Side-chain replacements in a nanobody modelled against a DUF3052 protein

The target was a DUF3052 domain-containing protein from Actinomycetes, with this sequence: MADHESTIADTLGITEGAVVWIVGQTIEEETILDPLPEGATTLRDAEELEDGRSFDAVLIAIDDQREVAEVLDEVLPQIGSVPTAWIFLPVARPVEVVPQDVSAAVEQYGWVLGSPVRLDDTWQAYRLSQP

The starting nanobody, numbered sequentially along its chain rather than by an antibody scheme, was: QVQLVESGGGLVQAGGSLRLSCAASGRSFGLFRRGWFRQAPGKERDIVAAIDLLVGTKYYADSVKGRFTISRDNAKNTVYLQMNSLKPEDTAVYYCNAWRLRDTDPRLGDSWGQGTQVTVSS

Predicted starting complex, target first:
Amino acid sequence: MADHESTIADTLGITEGAVVWIVGQTIEEETILDPLPEGATTLRDAEELEDGRSFDAVLIAIDDQREVAEVLDEVLPQIGSVPTAWIFLPVARPVEVVPQDVSAAVEQYGWVLGSPVRLDDTWQAYRLSQP
Amino acid sequence: QVQLVESGGGLVQAGGSLRLSCAASGRSFGLFRRGWFRQAPGKERDIVAAIDLLVGTKYYADSVKGRFTISRDNAKNTVYLQMNSLKPEDTAVYYCNAWRLRDTDPRLGDSWGQGTQVTVSS
């Protein structure tokens, strides 16, 4: 039955009216979240968030091992109040990012990386949470 | 390495507007800062504006604040500089560059384009 069909946005827990912060060069280009739930929107520039509004989700793409520290240093301090956070790591060959290294890195900031959820042929998503 | 191509320059009357484009191809490899620079004859290449592609934080030189706006279109992998209320002193070759967020000297990036001439007549 088509009524049980799940989108990537549904899989990530993105709901109607959600404001989603997208971090990274690649996610938007692949249109991975289409279709979004009704009224949901995405932003890349955090300063475009309306005063008094907060992000409902943040999605962080890292597709190169050399970027891990720079991305985490820039983003993790800003997302403590965001209820839903995911890191997207590539699944395609060659593997450019080692998930075990990312897990160790986020733990240095007091975050924990969950088990992978396969999104498509390019990306796996890891739930990012605070213990 | 990321490759940058500038376009959109030209001749314009004082008070006019231009929009520069910096189209990127290739992999960024952590070069998340993009910026516009300009070089007038006999002068050094000075930063004009910059943007952080991870979080969108923007910087403007004092001489252009309120007149110039940096923006991006990630689908086109392009950064723009909207230049309004142009003055003759804005005349220069405009370049874009890419560098790491942690780099304190934006000229350390080695992704410079060929530049685009902006000429503002009185």

All structures and changes in binding described here were predicted by computation, and none was measured.

The first candidate carried two replacements in CDR1, Phe29 to Leu and Gly30 to Arg. Phe29 had rested against the target's Asp64 and Arg66, while Gly30 had only grazed its Glu67 and Glu70. The candidate was a poorer predicted binder than the starting sequence, which remained the parent. It could not be placed reliably on the target, so its contacts were unknown. Arginine might seem suited to nearby glutamates, but a long side chain may not have fitted where glycine had been.

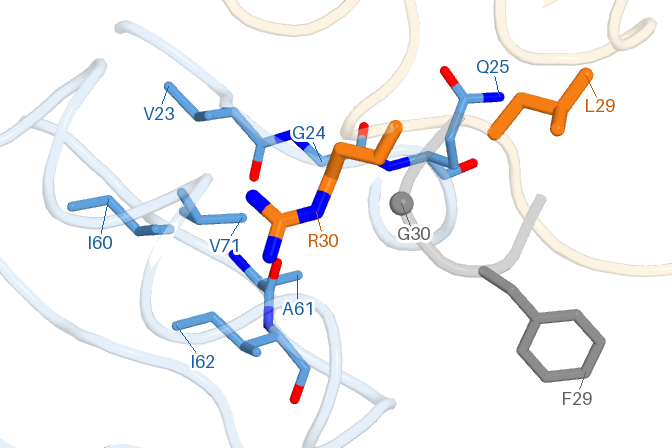
Gly30 to Arg and Phe29 to Leu, laid onto the parent's pose near target Val23, Gln25 and Val71, with old side chains gray, new ones orange and target residues blue. Only one of the repeated predictions is pictured each time, with dashes for its possible hydrogen bonds; the text counts only contacts that most of the models share.

The second candidate changed Phe32 to Val in CDR1, where the ring had packed against target Gln25, Glu67 and Val71. Predicted affinity decreased sharply, and no dependable binding arrangement emerged. Valine is hydrophobic but short, and probably could not span the surface that the ring had covered.

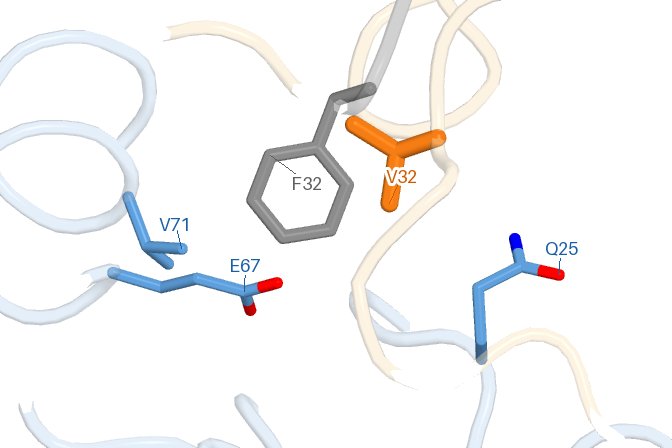
Phe32 to Val beside target Gln25, Glu67 and Val71.

The same ring was exchanged for a charged chain in the third candidate, Phe32 to Lys. This too was a much poorer predicted binder, with an uncertain position on the target. Lysine could in principle have paired with target Glu67, but a flexible, charged group was presumably a poor substitute for a flat, nonpolar one next to target Val71.

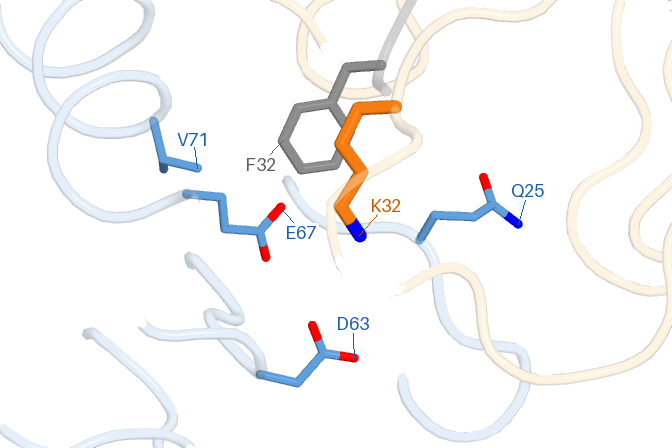
Phe32 to Lys among target Gln25, Asp63, Glu67 and Val71.

The fourth candidate moved to CDR2 with Gly56 to Lys. The glycine had made only slight contact with target Asp45 and Glu47. Predicted affinity decreased, and the complex was too uncertain to show new contacts. A positive charge beside acidic residues was evidently not enough, perhaps because the target's own Arg44 also lay close by.

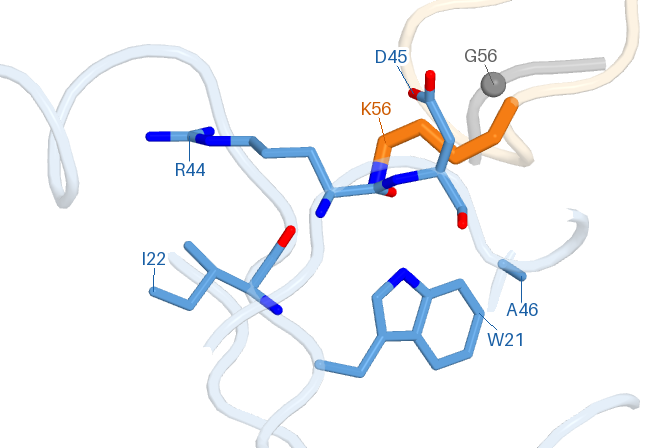
Gly56 to Lys, laid onto the parent's pose near target Trp21, Arg44 and Asp45.

The fifth candidate combined Phe29 to Ala with Val55 to Phe. Phe29 had lain against target Asp64 and Arg66. Val55, in CDR2, had packed on target Trp21 and Glu74 and formed a backbone-to-backbone hydrogen bond with Ala46. The result was a far poorer predicted binder, without a trustworthy pose. A ring at position 55 may have been too bulky, although the two replacements could not be judged separately.

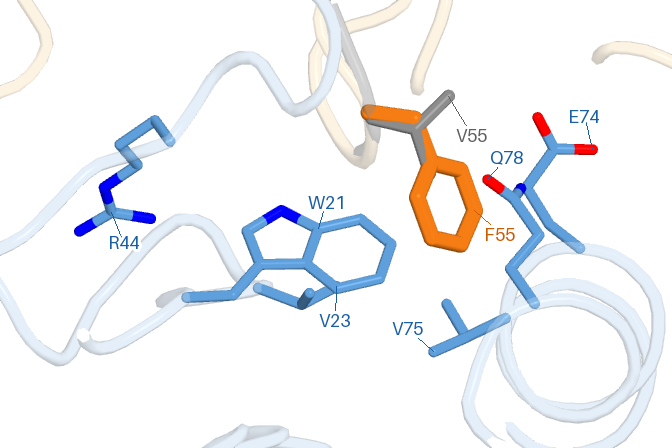
Val55 to Phe, laid onto the parent's pose near target Trp21, Val23, Glu74 and Val75.

In the sixth candidate, Lys58 to Ser shortened a CDR2 residue that had just brushed target Asp45 and Glu47. Predicted affinity decreased greatly, and the nanobody had no well-defined placement. Such light contact hardly explained the loss, but charges attract at a distance, and the lysine may have helped to hold CDR2 near this acidic pair.

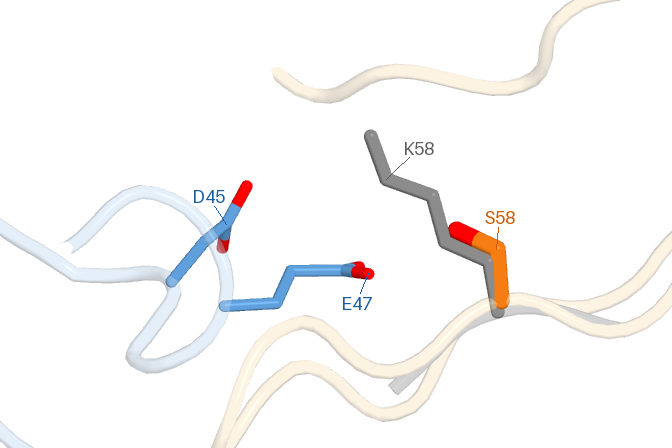
Lys58 to Ser, laid onto the parent's pose beside target Asp45 and Glu47.

The seventh candidate made two arginines aromatic, Arg27 to Trp in CDR1 and Arg102 to Tyr in CDR3. Arg27 had formed a salt bridge with target Asp64, and Arg102 had packed on target Glu70 while pairing with Asp73. This was a much poorer predicted binder, for which no credible complex was obtained. Neither ring could make a salt bridge, and losing positive charge against so acidic a target was a plausible cause.

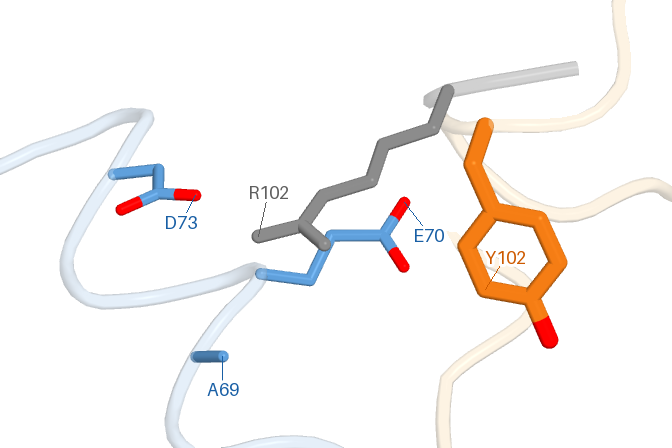
Arg102 to Tyr, laid onto the parent's pose near target Ala69, Glu70 and Asp73.

Two glycines were replaced in the eighth candidate, Gly30 to Pro and Gly56 to Arg. The former had skimmed target Glu67 and Glu70, the latter Asp45 and Glu47. A large decrease in predicted affinity followed, and the pose was unresolved. Proline restricts the backbone and lacks an amide hydrogen, while arginine may have shared the difficulty of lysine at position 56. Either could have been responsible.

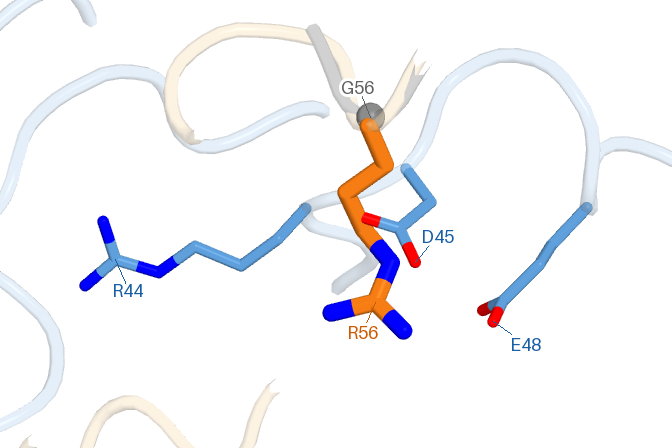
Gly56 to Arg, laid onto the parent's pose near target Arg44, Asp45 and Glu48.

The ninth candidate paired Gly56 to Arg, at the fringe of target Asp45 and Glu47, with Arg102 to Val, which removed the side chain touching target Glu70 and Asp73. It was a far poorer predicted binder and again lacked a reliable placement. Net charge was unchanged, which suggested that the location of a charge mattered more than the total.

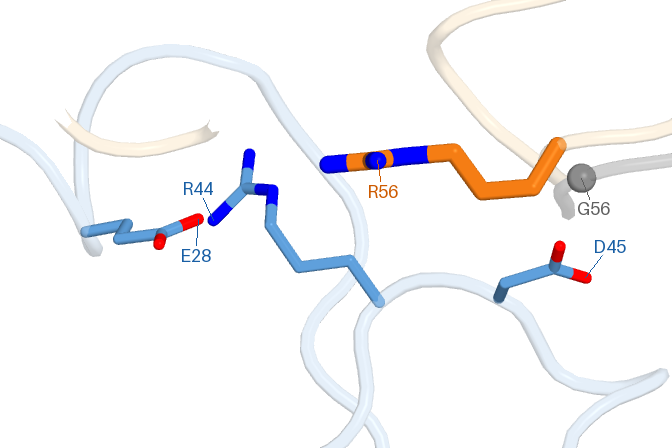
Gly56 to Arg near target Glu28, Arg44 and Asp45.

The tenth candidate carried Val55 to Tyr and Arg100 to Ser. Val55 had sat against target Trp21 and Glu74, and Arg100, in CDR3, had lightly touched target Arg66 and Glu70. Predicted affinity decreased steeply, leaving no interface that could be read with confidence. Crowding at position 55, the lost positive charge, or both may have accounted for it. The starting sequence was still the parent.

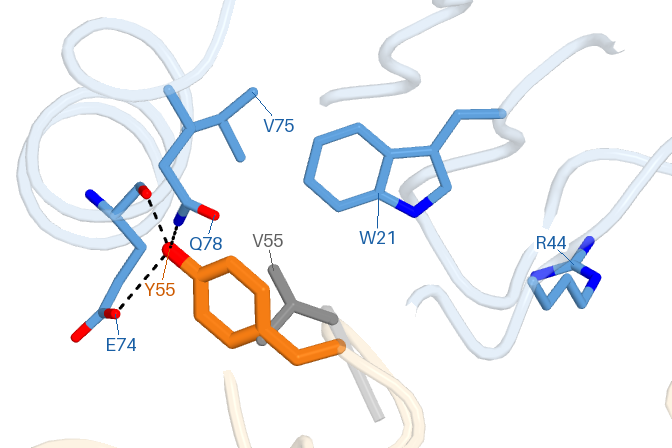
Val55 to Tyr near target Trp21, Glu74, Val75 and Gln78.

The eleventh candidate combined Phe29 to Gly with Gly56 to Tyr, removing the ring that lay on target Asp64 and Arg66 and adding one near target Asp45 and Glu47. It was a much better predicted binder and became the parent sequence. Gly29 retained only glancing contacts, while Tyr56 packed against target Arg44 and Asp45. The binder's Lys58 now formed salt bridges with Asp45 and Glu47, and its Ser28 hydrogen-bonded to target Gln25. The backbone bond from Val55 to target Ala46 was lost, as was a salt bridge from framework Arg72 to target Asp45. An uncharged ring can lie along an arginine without repelling it, and glycine may have let CDR1 relax, but this candidate did not separate the two effects.

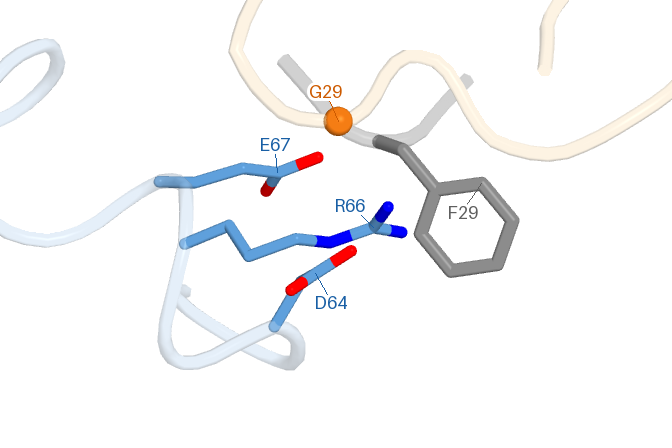
Phe29 to Gly beside target Asp64, Arg66 and Glu67.

The twelfth candidate introduced Ser28 to Ala and Phe32 to Tyr. Ser28 had supplied the hydrogen bond to target Gln25, and Phe32 had packed on Gln25, Glu67, Glu70 and Val71. Predicted affinity decreased relative to the new parent. Ala28, lacking a hydroxyl, only brushed Gln25, while Tyr32 gained a hydrogen bond to target Asp63 but left Glu70. In CDR3, Arg100 formed salt bridges with target Asp64 and Glu67 yet came near the like-charged Arg66. Leu101 lost its backbone bond to target Glu70 and its packing on Glu74, and Arg102 lost its salt bridge to Asp73. The new polar contacts apparently did not repay these losses.

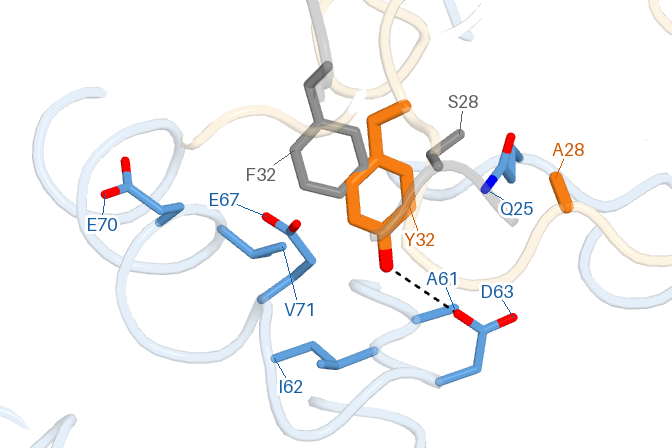
Phe32 to Tyr and Ser28 to Ala near target Gln25, Asp63, Glu67 and Val71.

The thirteenth candidate joined Phe32 to Tyr, in the same site by target Gln25 and Val71, with Val55 to Leu, beside target Trp21 and Glu74. It was a poorer predicted binder than the parent. Leu55 reached further, adding target Val23 and Val75, but framework Asn74 lost a hydrogen bond to the backbone of target Gln25. The bonds from Leu101 to target Glu70 and from Arg102 to target Asp73 disappeared again. Their loss in both Tyr32 candidates suggested that the added hydroxyl shifted the interface, though it was never tested alone.

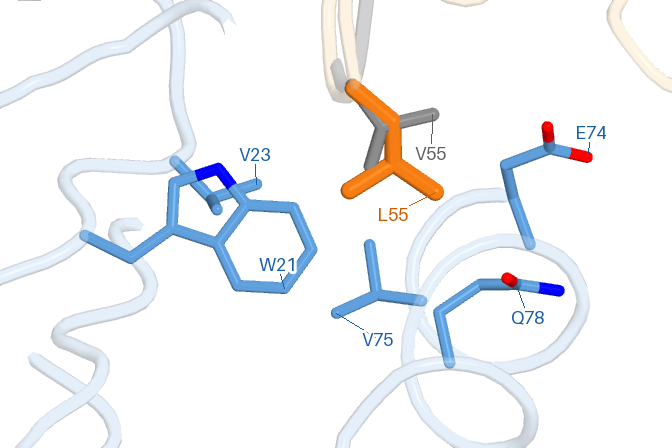
Val55 to Leu among target Trp21, Val23, Glu74 and Val75.

The fourteenth candidate changed Arg34 to Asn in CDR1, where the arginine had made marginal contact with target Gln25. Predicted affinity increased, and this became the parent sequence. Asn34 had no persistent contact with the target. Instead, the backbone of the binder's Gly30 gained a hydrogen bond to target Glu67, and Phe32 came away from Gln25. The benefit was probably indirect, with the shorter side chain allowing the loop to settle differently.

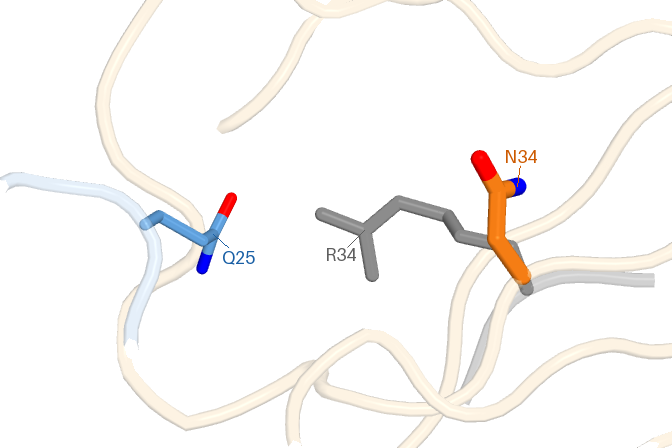
Arg34 to Asn near target Gln25.

In the fifteenth candidate, Tyr56 to Thr replaced the ring lying on target Arg44 and Asp45. This produced a much poorer predicted binder that could not be positioned with any certainty. Threonine kept a hydroxyl but lacked the reach and flat surface of tyrosine. As a single replacement, it showed that Tyr56 mattered in this parent, probably through its packing.

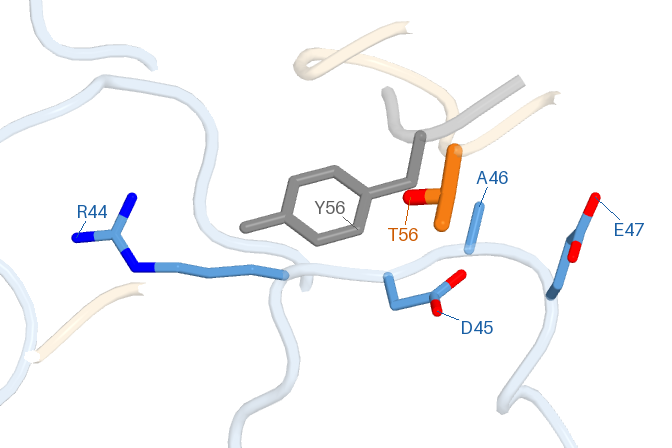
Tyr56 to Thr near target Arg44, Asp45, Ala46 and Glu47.

The sixteenth candidate carried Ser28 to Gln and Gly30 to Asn. Ser28 had hydrogen-bonded to target Gln25, and the Gly30 backbone to target Glu67. The pair gave a better predicted binder, which was adopted as the parent. Gln28 scarcely reached Gln25, but Asn30 kept the backbone bond to Glu67 and added hydrogen bonds to that side chain and to both the backbone and side chain of Gln25. The binder's Arg27 packed on target Gln25 and Thr26, and the Gly29 backbone also bonded to Gln25, while Phe32 withdrew from Glu67, Glu70 and Val71. A short amide that both donates and accepts hydrogen bonds seemed well suited to this polar site, although Gln28 may have shared in the gain.

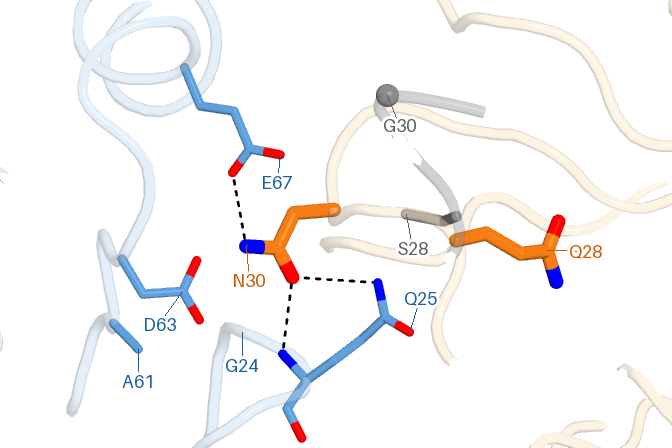
Gly30 to Asn and Ser28 to Gln near target Gly24, Gln25, Asp63 and Glu67, with the old binder laid onto the new pose.

The seventeenth candidate combined Asn30 to Met with Val55 to Tyr. Asn30 had linked target Gln25 and Glu67, and Val55 had packed on target Trp21. Predicted affinity decreased greatly. Met30 kept the backbone bond to Glu67 and packed on Glu67 and Val71, but made no hydrogen bonds with Gln25. Gly29 lost its bond to Gln25 too, and Arg27 left Gln25 and Thr26 for salt bridges with target Asp63 and Glu67. Tyr55 added packing on target Val23, Glu74 and Val75, with hydrogen bonds to Gln78 and the Glu74 backbone. These gains apparently could not offset the broken network around Gln25, and the larger residue at position 55 may itself have been unfavorable.

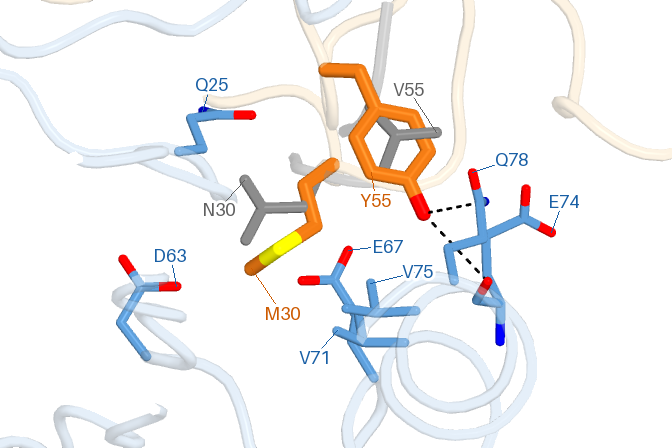
Val55 to Tyr and Asn30 to Met near target Gln25, Glu67, Val71, Glu74 and Gln78.

The best design was therefore the sixteenth candidate, a far better predicted binder than the starting nanobody, with a confidently modelled interface. It carried Ser28 to Gln, Phe29 to Gly, Gly30 to Asn, Arg34 to Asn and Gly56 to Tyr.

Its sequence was: QVQLVESGGGLVQAGGSLRLSCAASGRQGNLFRNGWFRQAPGKERDIVAAIDLLVYTKYYADSVKGRFTISRDNAKNTVYLQMNSLKPEDTAVYYCNAWRLRDTDPRLGDSWGQGTQVTVSS

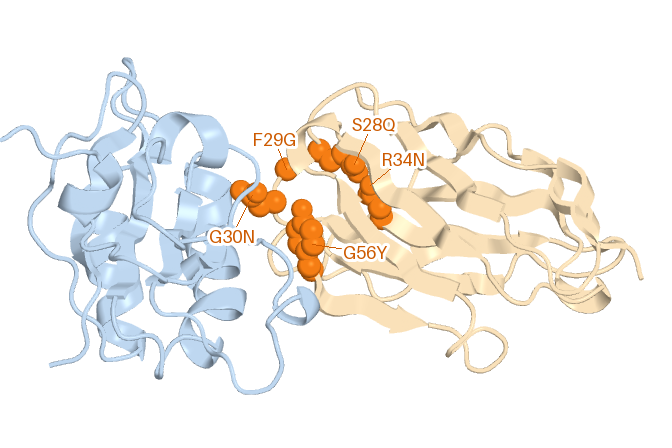
The final complex, with the target pale blue, the binder pale orange and the side chains that differ from the start as orange spheres.

The predictions favored a binder that surrounded the target's loop residue Gln25 with hydrogen-bonding partners, here Asn30, the Gly29 backbone and framework Arg72 and Asn74, with Arg27 and Leu53 packed alongside. Aliphatic side chains covered the neighboring helix and strand, with Leu31 on target Glu67, Glu70 and Val71, Leu54 on Val23, Val71, Glu74 and Val75, Val55 on Trp21, and Leu101 on Glu74. Target Arg44 and Asp45 were best met by an aromatic ring at position 56. Positive charge was favored where it could form salt bridges, from Lys58 to target Asp45 and Glu47 and from Arg102 to target Glu70, whereas position 34 did better with asparagine than arginine.

The predictions disfavored basic residues or threonine at position 56, serine at 58 and every substitute tried for Phe32, even though that ring had lost its packing on the target by the final design. Candidates with a residue larger than valine at 55, with arginine, proline or methionine at 30, or without Arg102 also fared worse, although each carried a second replacement that could have shared the blame.